# A helical minibinder on a LURP-one-related protein

The binder covered a stretch of strands, the neighbouring loops and a helical patch on its target, a LURP-one-related family protein from the Asgard group. This surface mixed aromatic and aliphatic side chains with several lysines and arginines.

Target sequence, possibly one domain of the protein: MSLLDPTISFYVMHEKSWKFGGGEIYDQHGNKVGSMKRKLLSMRAEIQLYDPDDTLLCTINKKLLSARPIYDVKLPDDTLIGRAKKPLISFRGSIDMYDADDQQIYKAQGGVTKWNFRITDPEDKKKVYAEIKKADKWRDVFAKGFSLKDRYVIHIEDMDADRLMLLAYAVIIDNVYHDK

Starting binder, 66 residues: DDEFDDEEEDKLDLLIDKVMINYGRKWIEDLKGSEDYNKPDSKEIKEYVKDMEEFIRDMEKELKKQ

A model of the two together, with the target as the first chain:
């Protein structure tokens, strides 16, 4: 089973190590379908998404010296496929996703009292592509001495949408709003 | 006008619980295969696994009532 298998409707994201920033990605059946690695470079932070056979699928690159969070999503050959930008002024957690031609393709908005996000069409918030939530009732069960990192769940609503971009966007949302 | 109403959120939470049961079973399998579980001084991790198994069993019963 690959990370981009079009039959996957739910992903569970679990960061394994706080020291090295690694993580594992599971499908709705509990099978490992991918992984995530973090690298800190001199001018940027990089998150790498992998298939279960360790094939690199994309990189997510944040400039470390920037007035606002900007993330570039690139293929392994360094081709830009998307860019996420956090608005300078926002009353709720939000972040916008653009394609390689700088046209906005998604909008994400966070909940007021809970850590959850919806990825929607930029002009029609009823057209939902994915949801991202922490599994709050499961948090305490996993926290008892054997895992300190939260897990979050990505639900793919539109199974025909660009799955790699939606997963990259979910990773970006988690990275920006981790502490919220 | 918001698709995050209480009824839709409740449906999503039920689906998430099904997903998390599957994930939790794999987590338990990993723990049972670990060195910490299989050493002589393993009471704490065995009690955790027992509690986790009971929690999962209760969640499965609740979902079957749906």
């Amino acid at each position: 089973m690959s990370l981009l298998d079009p039959t996957i409707s739910f992903y569970v994201m679990h960061e394994k190590s706080w020291k090295f920033g690694g993580g594992e990605i599971y499908d709705q059946h509990g099978n490992k379908v991918g992984s995530m690695k973090r690298k800190l470079l001199s001018m940027r932070a990089e998150i790498q998404l992998y298939d279960p056979d360790d094939t690199l699928l994309c990189t997510i690159n944040k400039k470390l010296l920037s007035a606002r969070p900007i993330y570039d999503v690139k293929l392994p050959d360094d081709t830009l496929i998307g860019r996420a930008k956090k608005p300078l002024i926002s009353f709720r957690g939000s972040i916008d996703m653009y394609d390689a031609d700088d046209q906005q393709i998604y909008k994400a908005q966070g909940g007021v009292t809970k850590w959850n996000f919806r990825i929607t069409d930029p002009e029609d918030k009823k057209k939902v592509y994915a949801e991202i939530k922490k599994a709050d009732k499961w948090r305490d069960v996993f926290a008892k001495g054997f895992s300190l990192k939260d897990r979050y769940v990505i639900h793919i609503e539109d199974m025909d949408a660009d799955r790699l971009m939606l997963l990259a966007y979910a990773v970006i949302i988690d990275n920006v709003y981790h502490d919220k | 006008d918001d698709e995050f109403d209480d009824e839709e959120e409740d449906k999503l939470d039920l689906l998430i619980d099904k997903v998390m049961i599957n994930y939790g079973r794999k987590w338990i399998e990993d723990l049972k295969g670990s060195e910490d579980y299989n050493k002589p001084d393993s009471k704490e991790i065995k009690e955790y696994v027992k509690d986790m198994e009971e929690f999962i069993r209760d969640m499965e019963k609740e979902l079957k009532k749906q």

The binder's N-terminal loop lay near target N116 and R118, its first helix ran across target F10, V12 and K133, and its second met target W138, V141 and F142. All structures and outcomes here were predictions, with no affinity measurements behind them.

A script chose the replacements, and each mutant was compared with the parent sequence, the best design up to that point. Numbered "positions" always belong to the binder.

## The N-terminal loop and the helix faces

The first mutant combined E to Y at position 3, V to Y at position 19 and Y to Q at position 23, and was predicted to be strongly deleterious. Binder Y23 had packed against target V12, Y26, F142 and R151 and hydrogen-bonded to H14 and R151, whereas glutamine only grazed target G30. The new tyrosines reached target G110 and V12, but the binder shifted and its M20 lost target V12 and A135. Losing the ring at position 23 was a plausible cause, though it was not tested alone.

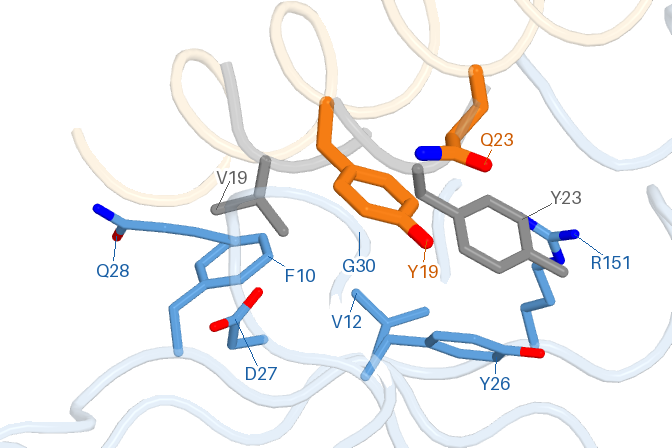
Y to Q at position 23 and V to Y at position 19 near target F10, V12, Y26 and R151, with old side chains gray, new ones orange and target residues blue. Each close-up shows one of several predicted models, with close polar atoms joined by dashes; the discussion ignores those that don't recur across predictions.

Together, E to V at position 3, L to Q at position 15 and F to H at position 55 were predicted to be beneficial. Glutamate had hardly reached target R118; valine hydrogen-bonded to it through the backbone and rested on target G110 and G111. Glutamine preserved the contact with target F10. Histidine kept phenylalanine's packing on target W138 and V141 while adding a hydrogen bond to the K137 backbone. These gains may have outweighed binder D17's lost hydrogen bond to target W138 and packing on K137. All three replacements entered the parent sequence.

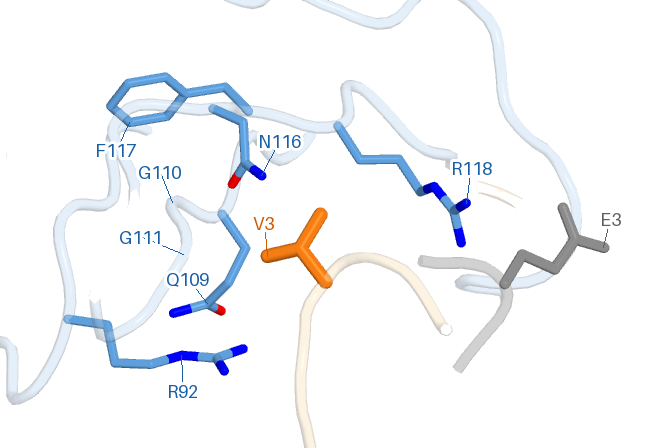
E to V at position 3 beside target G110, G111 and R118, with the old binder laid onto the new pose.

D to Q at position 13, Y to E at position 23 and Y to W at position 48 gave a strongly deleterious prediction. The mutant could not be placed reliably, so its contacts were unknown. It had given up the charge that paired with target K133, put an acid into a largely hydrophobic site, and enlarged the ring beside target K144 and G145. Any of these could have mattered.

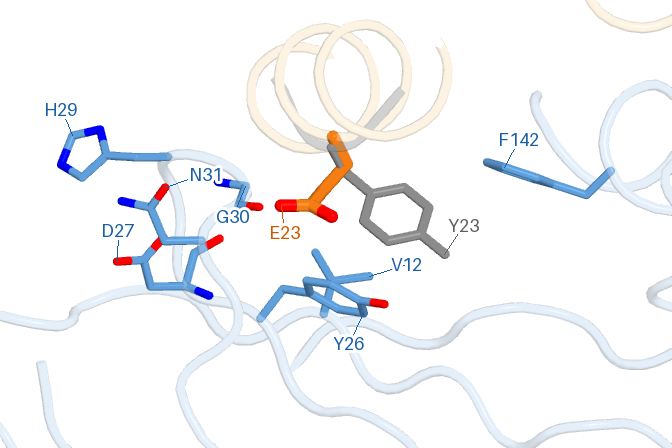
Y to E at position 23 near target V12, Y26 and F142, with the mutant laid onto the earlier design's pose.

A mutant with Q to T at position 15, D to G at position 17 and Y to F at position 23 was predicted to be highly deleterious. Again, no dependable binding arrangement emerged. Glycine could not retain the salt bridge to target K137, and phenylalanine lacked tyrosine's hydrogen-bonding hydroxyl. Glycine and threonine, the latter replacing a contact with target F10, also tend to weaken helices.

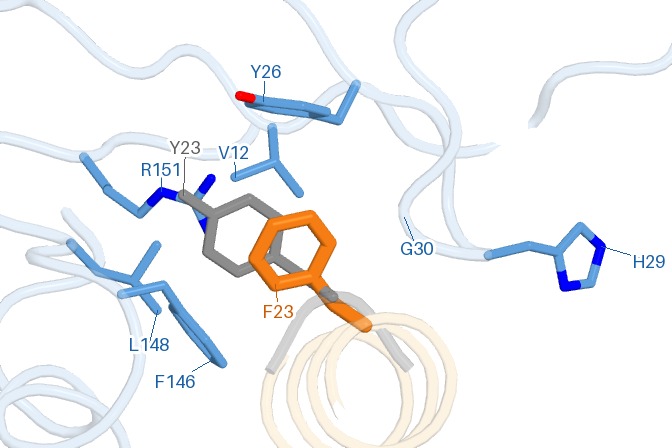
Y to F at position 23 among target V12, Y26 and R151.

The prediction was deleterious for D to N at position 2, E to A at position 9 and Y to S at position 48. Position 2 had contributed little contact, but alanine erased glutamate's salt bridges to target K114 and K133. Serine traded packing on target K144 and G145 for a hydrogen bond to the K144 backbone and contact with F146. Binder H55 also lost its hydrogen bond. The missing charge pairs offered one likely explanation.

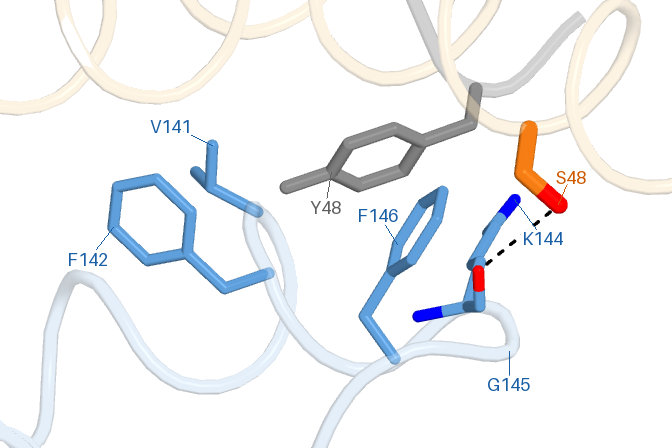
Y to S at position 48 beside target K144, G145 and F146.

Combining L to M at position 12, Y to T at position 23 and Y to F at position 48 was predicted to be strongly deleterious. Methionine kept leucine's contacts except target E131, and phenylalanine moved onto target F142 and F146. Threonine touched only target V12 and G30, leaving tyrosine's aromatic partners and hydrogen bonds behind, which seemed the greatest loss.

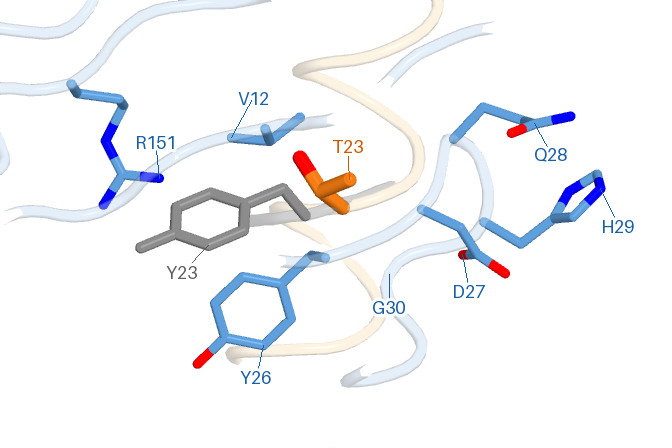
Y to T at position 23 near target V12, Y26 and G30.

V to I at position 3 with K to R at position 18 was predicted to be neutral. Isoleucine kept valine's contacts and extended to target N116 and F117, while neither side chain at position 18 engaged the target steadily. The extra packing brought no evident benefit, and the parent sequence stayed unchanged.

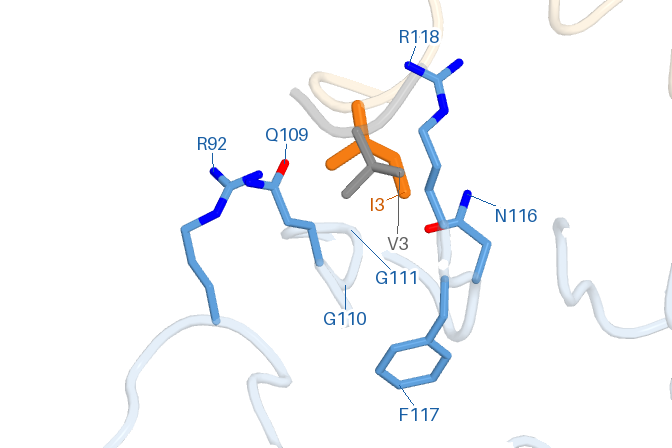
V to I at position 3 beside target G110, N116, F117 and R118.

Next came V to W at position 3, V to M at position 19 and Y to V at position 23, predicted to be deleterious. Tryptophan preserved the backbone hydrogen bond to target R118, and methionine added target V12 and V153. Valine, however, reached only target H29 and G30, and binder N22 lost its hold on target Q28 and H29. Added packing nearby apparently could not make up for these losses.

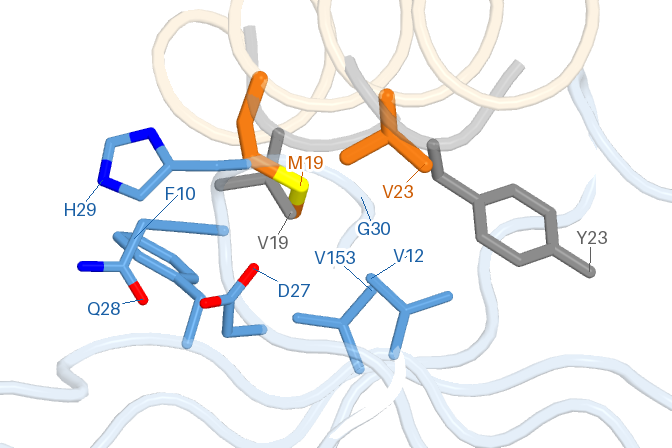
Y to V at position 23 and V to M at position 19 near target V12, H29, G30 and V153.

## The aromatic patch and the strands beside it

M to I at position 52 and M to V at position 59 were jointly predicted to be beneficial. Isoleucine kept target V141 and F142 but let go of W138, which valine still touched. Binder D17 regained its hydrogen bond to target W138, and binder Y48 left target G145 to pack on F142 and hydrogen-bond to its backbone. The shorter, branched side chains may have let their neighbours settle more closely. Both were carried into the parent sequence.

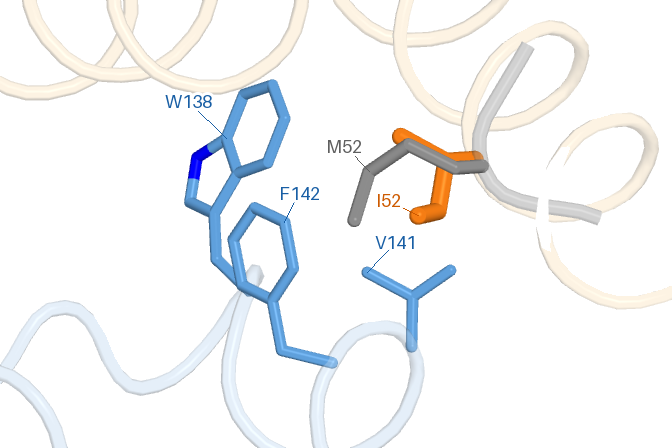
M to I at position 52 beside target W138, V141 and F142.

The combination of L to E at position 12, K to T at position 26 and I to Y at position 45 was neutral in the prediction. Glutamate lost leucine's packing on target F10 and approached the like charges of E131 and E157, but formed a salt bridge with K133 and a hydrogen bond with H155. Threonine hydrogen-bonded to the backbone of target G30, and tyrosine kept target F146. Binder V3 lost its hydrogen bond to target R118. Gains and losses seemed to cancel, and the mutant was not kept.

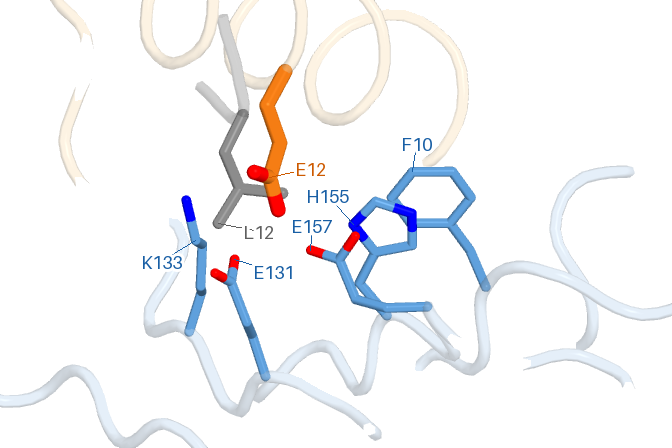
L to E at position 12 among target F10, E131, K133, H155 and E157.

D to E at position 17, Y to F at position 23 and I to A at position 45 made a mutant predicted to be deleterious. Glutamate kept the hydrogen bond to target W138 but lost the K137 salt bridge. Phenylalanine still packed on target V12, Y26 and F142 but no longer engaged R151, and alanine fell short of target F146. The hydroxyl may have mattered, although both mutants with phenylalanine here also altered position 17.

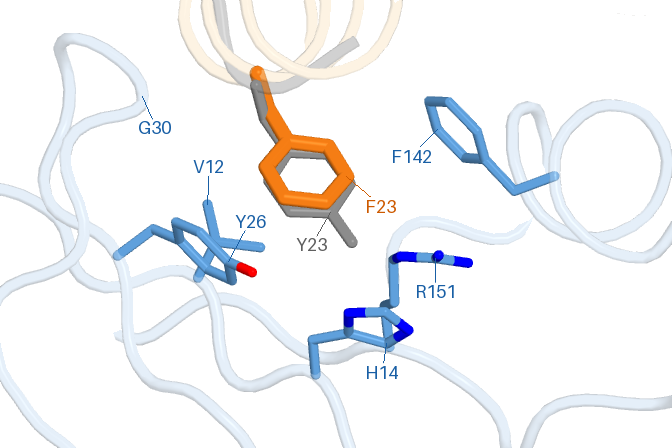
Y to F at position 23 among target V12, Y26, F142 and R151.

A strongly deleterious effect was predicted for F to L at position 4, Y to R at position 23 and K to V at position 26. Leucine retained target N116 but lost R118, E131 and K133. Arginine formed a salt bridge with target E24 and a hydrogen bond with Y26, yet left V12, F142 and R151, while valine only brushed target G30. The new polar contacts appeared to be poor substitutes for the rings.

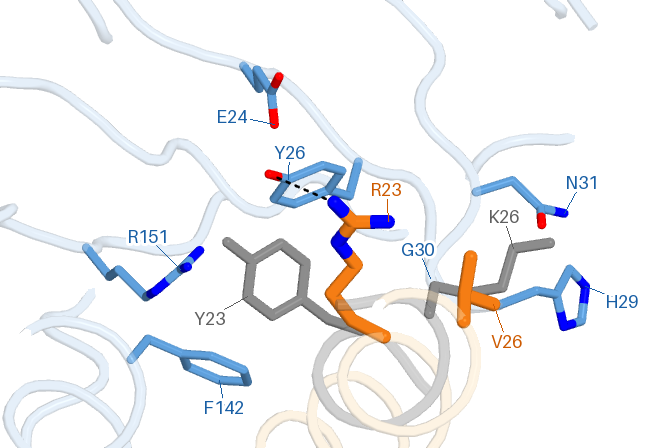
Y to R at position 23 and K to V at position 26 near target E24, Y26 and G30.

## The rim and the first helix

G to A at position 33 and D to A at position 51 were predicted to be neutral. Position 33 had no stable target contact either way. Position 51 lost its salt bridge to target K144, suggesting that this pair contributed little, although a new hydrogen bond from binder K26 to target N31 might have compensated. Neither replacement was kept.

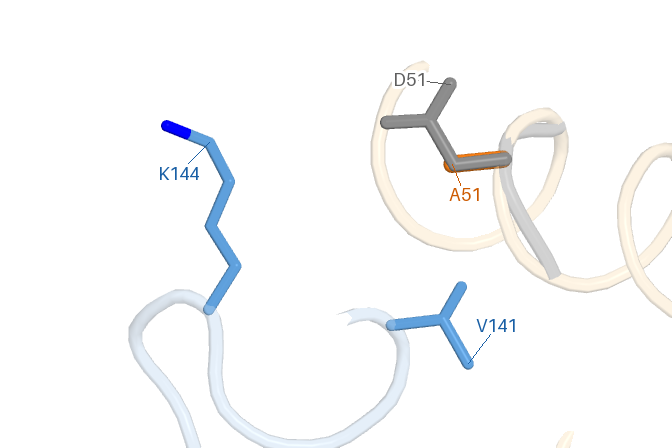
D to A at position 51 near target V141 and K144.

Pairing G to S at position 24 with D to N at position 41 had a neutral predicted effect and left the parent sequence in place. Glycine had grazed target F142, and serine merely grazed W138 as well. Position 41 made no lasting target contact in either form.

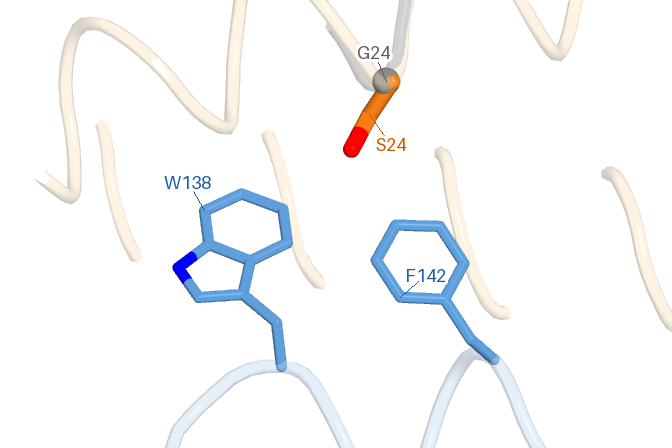
G to S at position 24 near target W138 and F142.

L to A at position 12, I to R at position 16 and K to R at position 26 were predicted to be severely deleterious. Alanine gave up target F10, E131 and K133 and scarcely reached H155. Arginine at position 16 paired with target E131 but sat close to the positive K133, while arginine at position 26 hydrogen-bonded to the backbone of target G30. The binder's N-terminal loop also lost packing. A vacated space beside a repulsive charge could account for the decline.

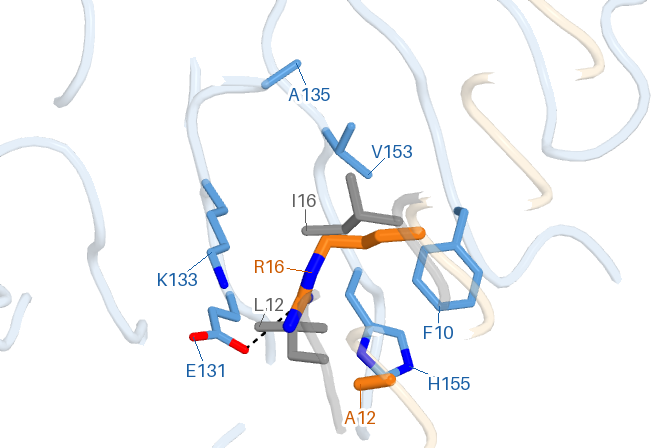
I to R at position 16 and L to A at position 12 among target F10, E131, K133 and H155.

## What the target wanted from a binder

The best design carried V3, Q15, I52, H55 and V59. It was predicted to improve on the start, and its interface was modelled with confidence.

Final binder: DDVFDDEEEDKLDLQIDKVMINYGRKWIEDLKGSEDYNKPDSKEIKEYVKDIEEHIRDVEKELKKQ

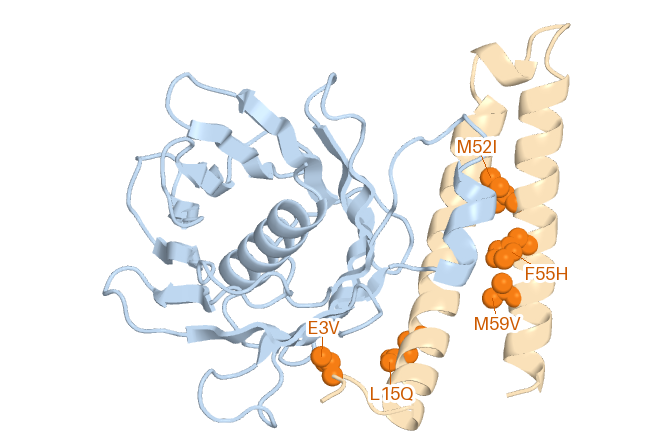
The final complex, with the target pale blue, the binder pale orange and side chains that differ from the start as orange spheres.

Because replacements always came in groups, preferences at single positions remained inferences. The predictions most consistently favored tyrosine at position 23, with its ring against target V12, Y26 and F142 and its hydroxyl available to R151. Every mutant lacking it fared worse.

They also favored hydrophobic cover of target W138, V141 and F142, supplied by binder M20, I21, I52, I56 and V59, with binder Y48 and H55 adding hydrogen bonds to the target backbone. Over the strands, they favored valine or isoleucine at position 3, phenylalanine at 4, isoleucine at 16, and a side chain at 12 long enough to reach target K133 and H155. Acids at positions 9, 13 and 17 complemented target K114, K133 and K137, whereas the acid at position 51 seemed dispensable.

The predictions argued against replacing binder Y23, stripping the first helix of those acids, or combining a small residue at position 12 with a positive charge at position 16.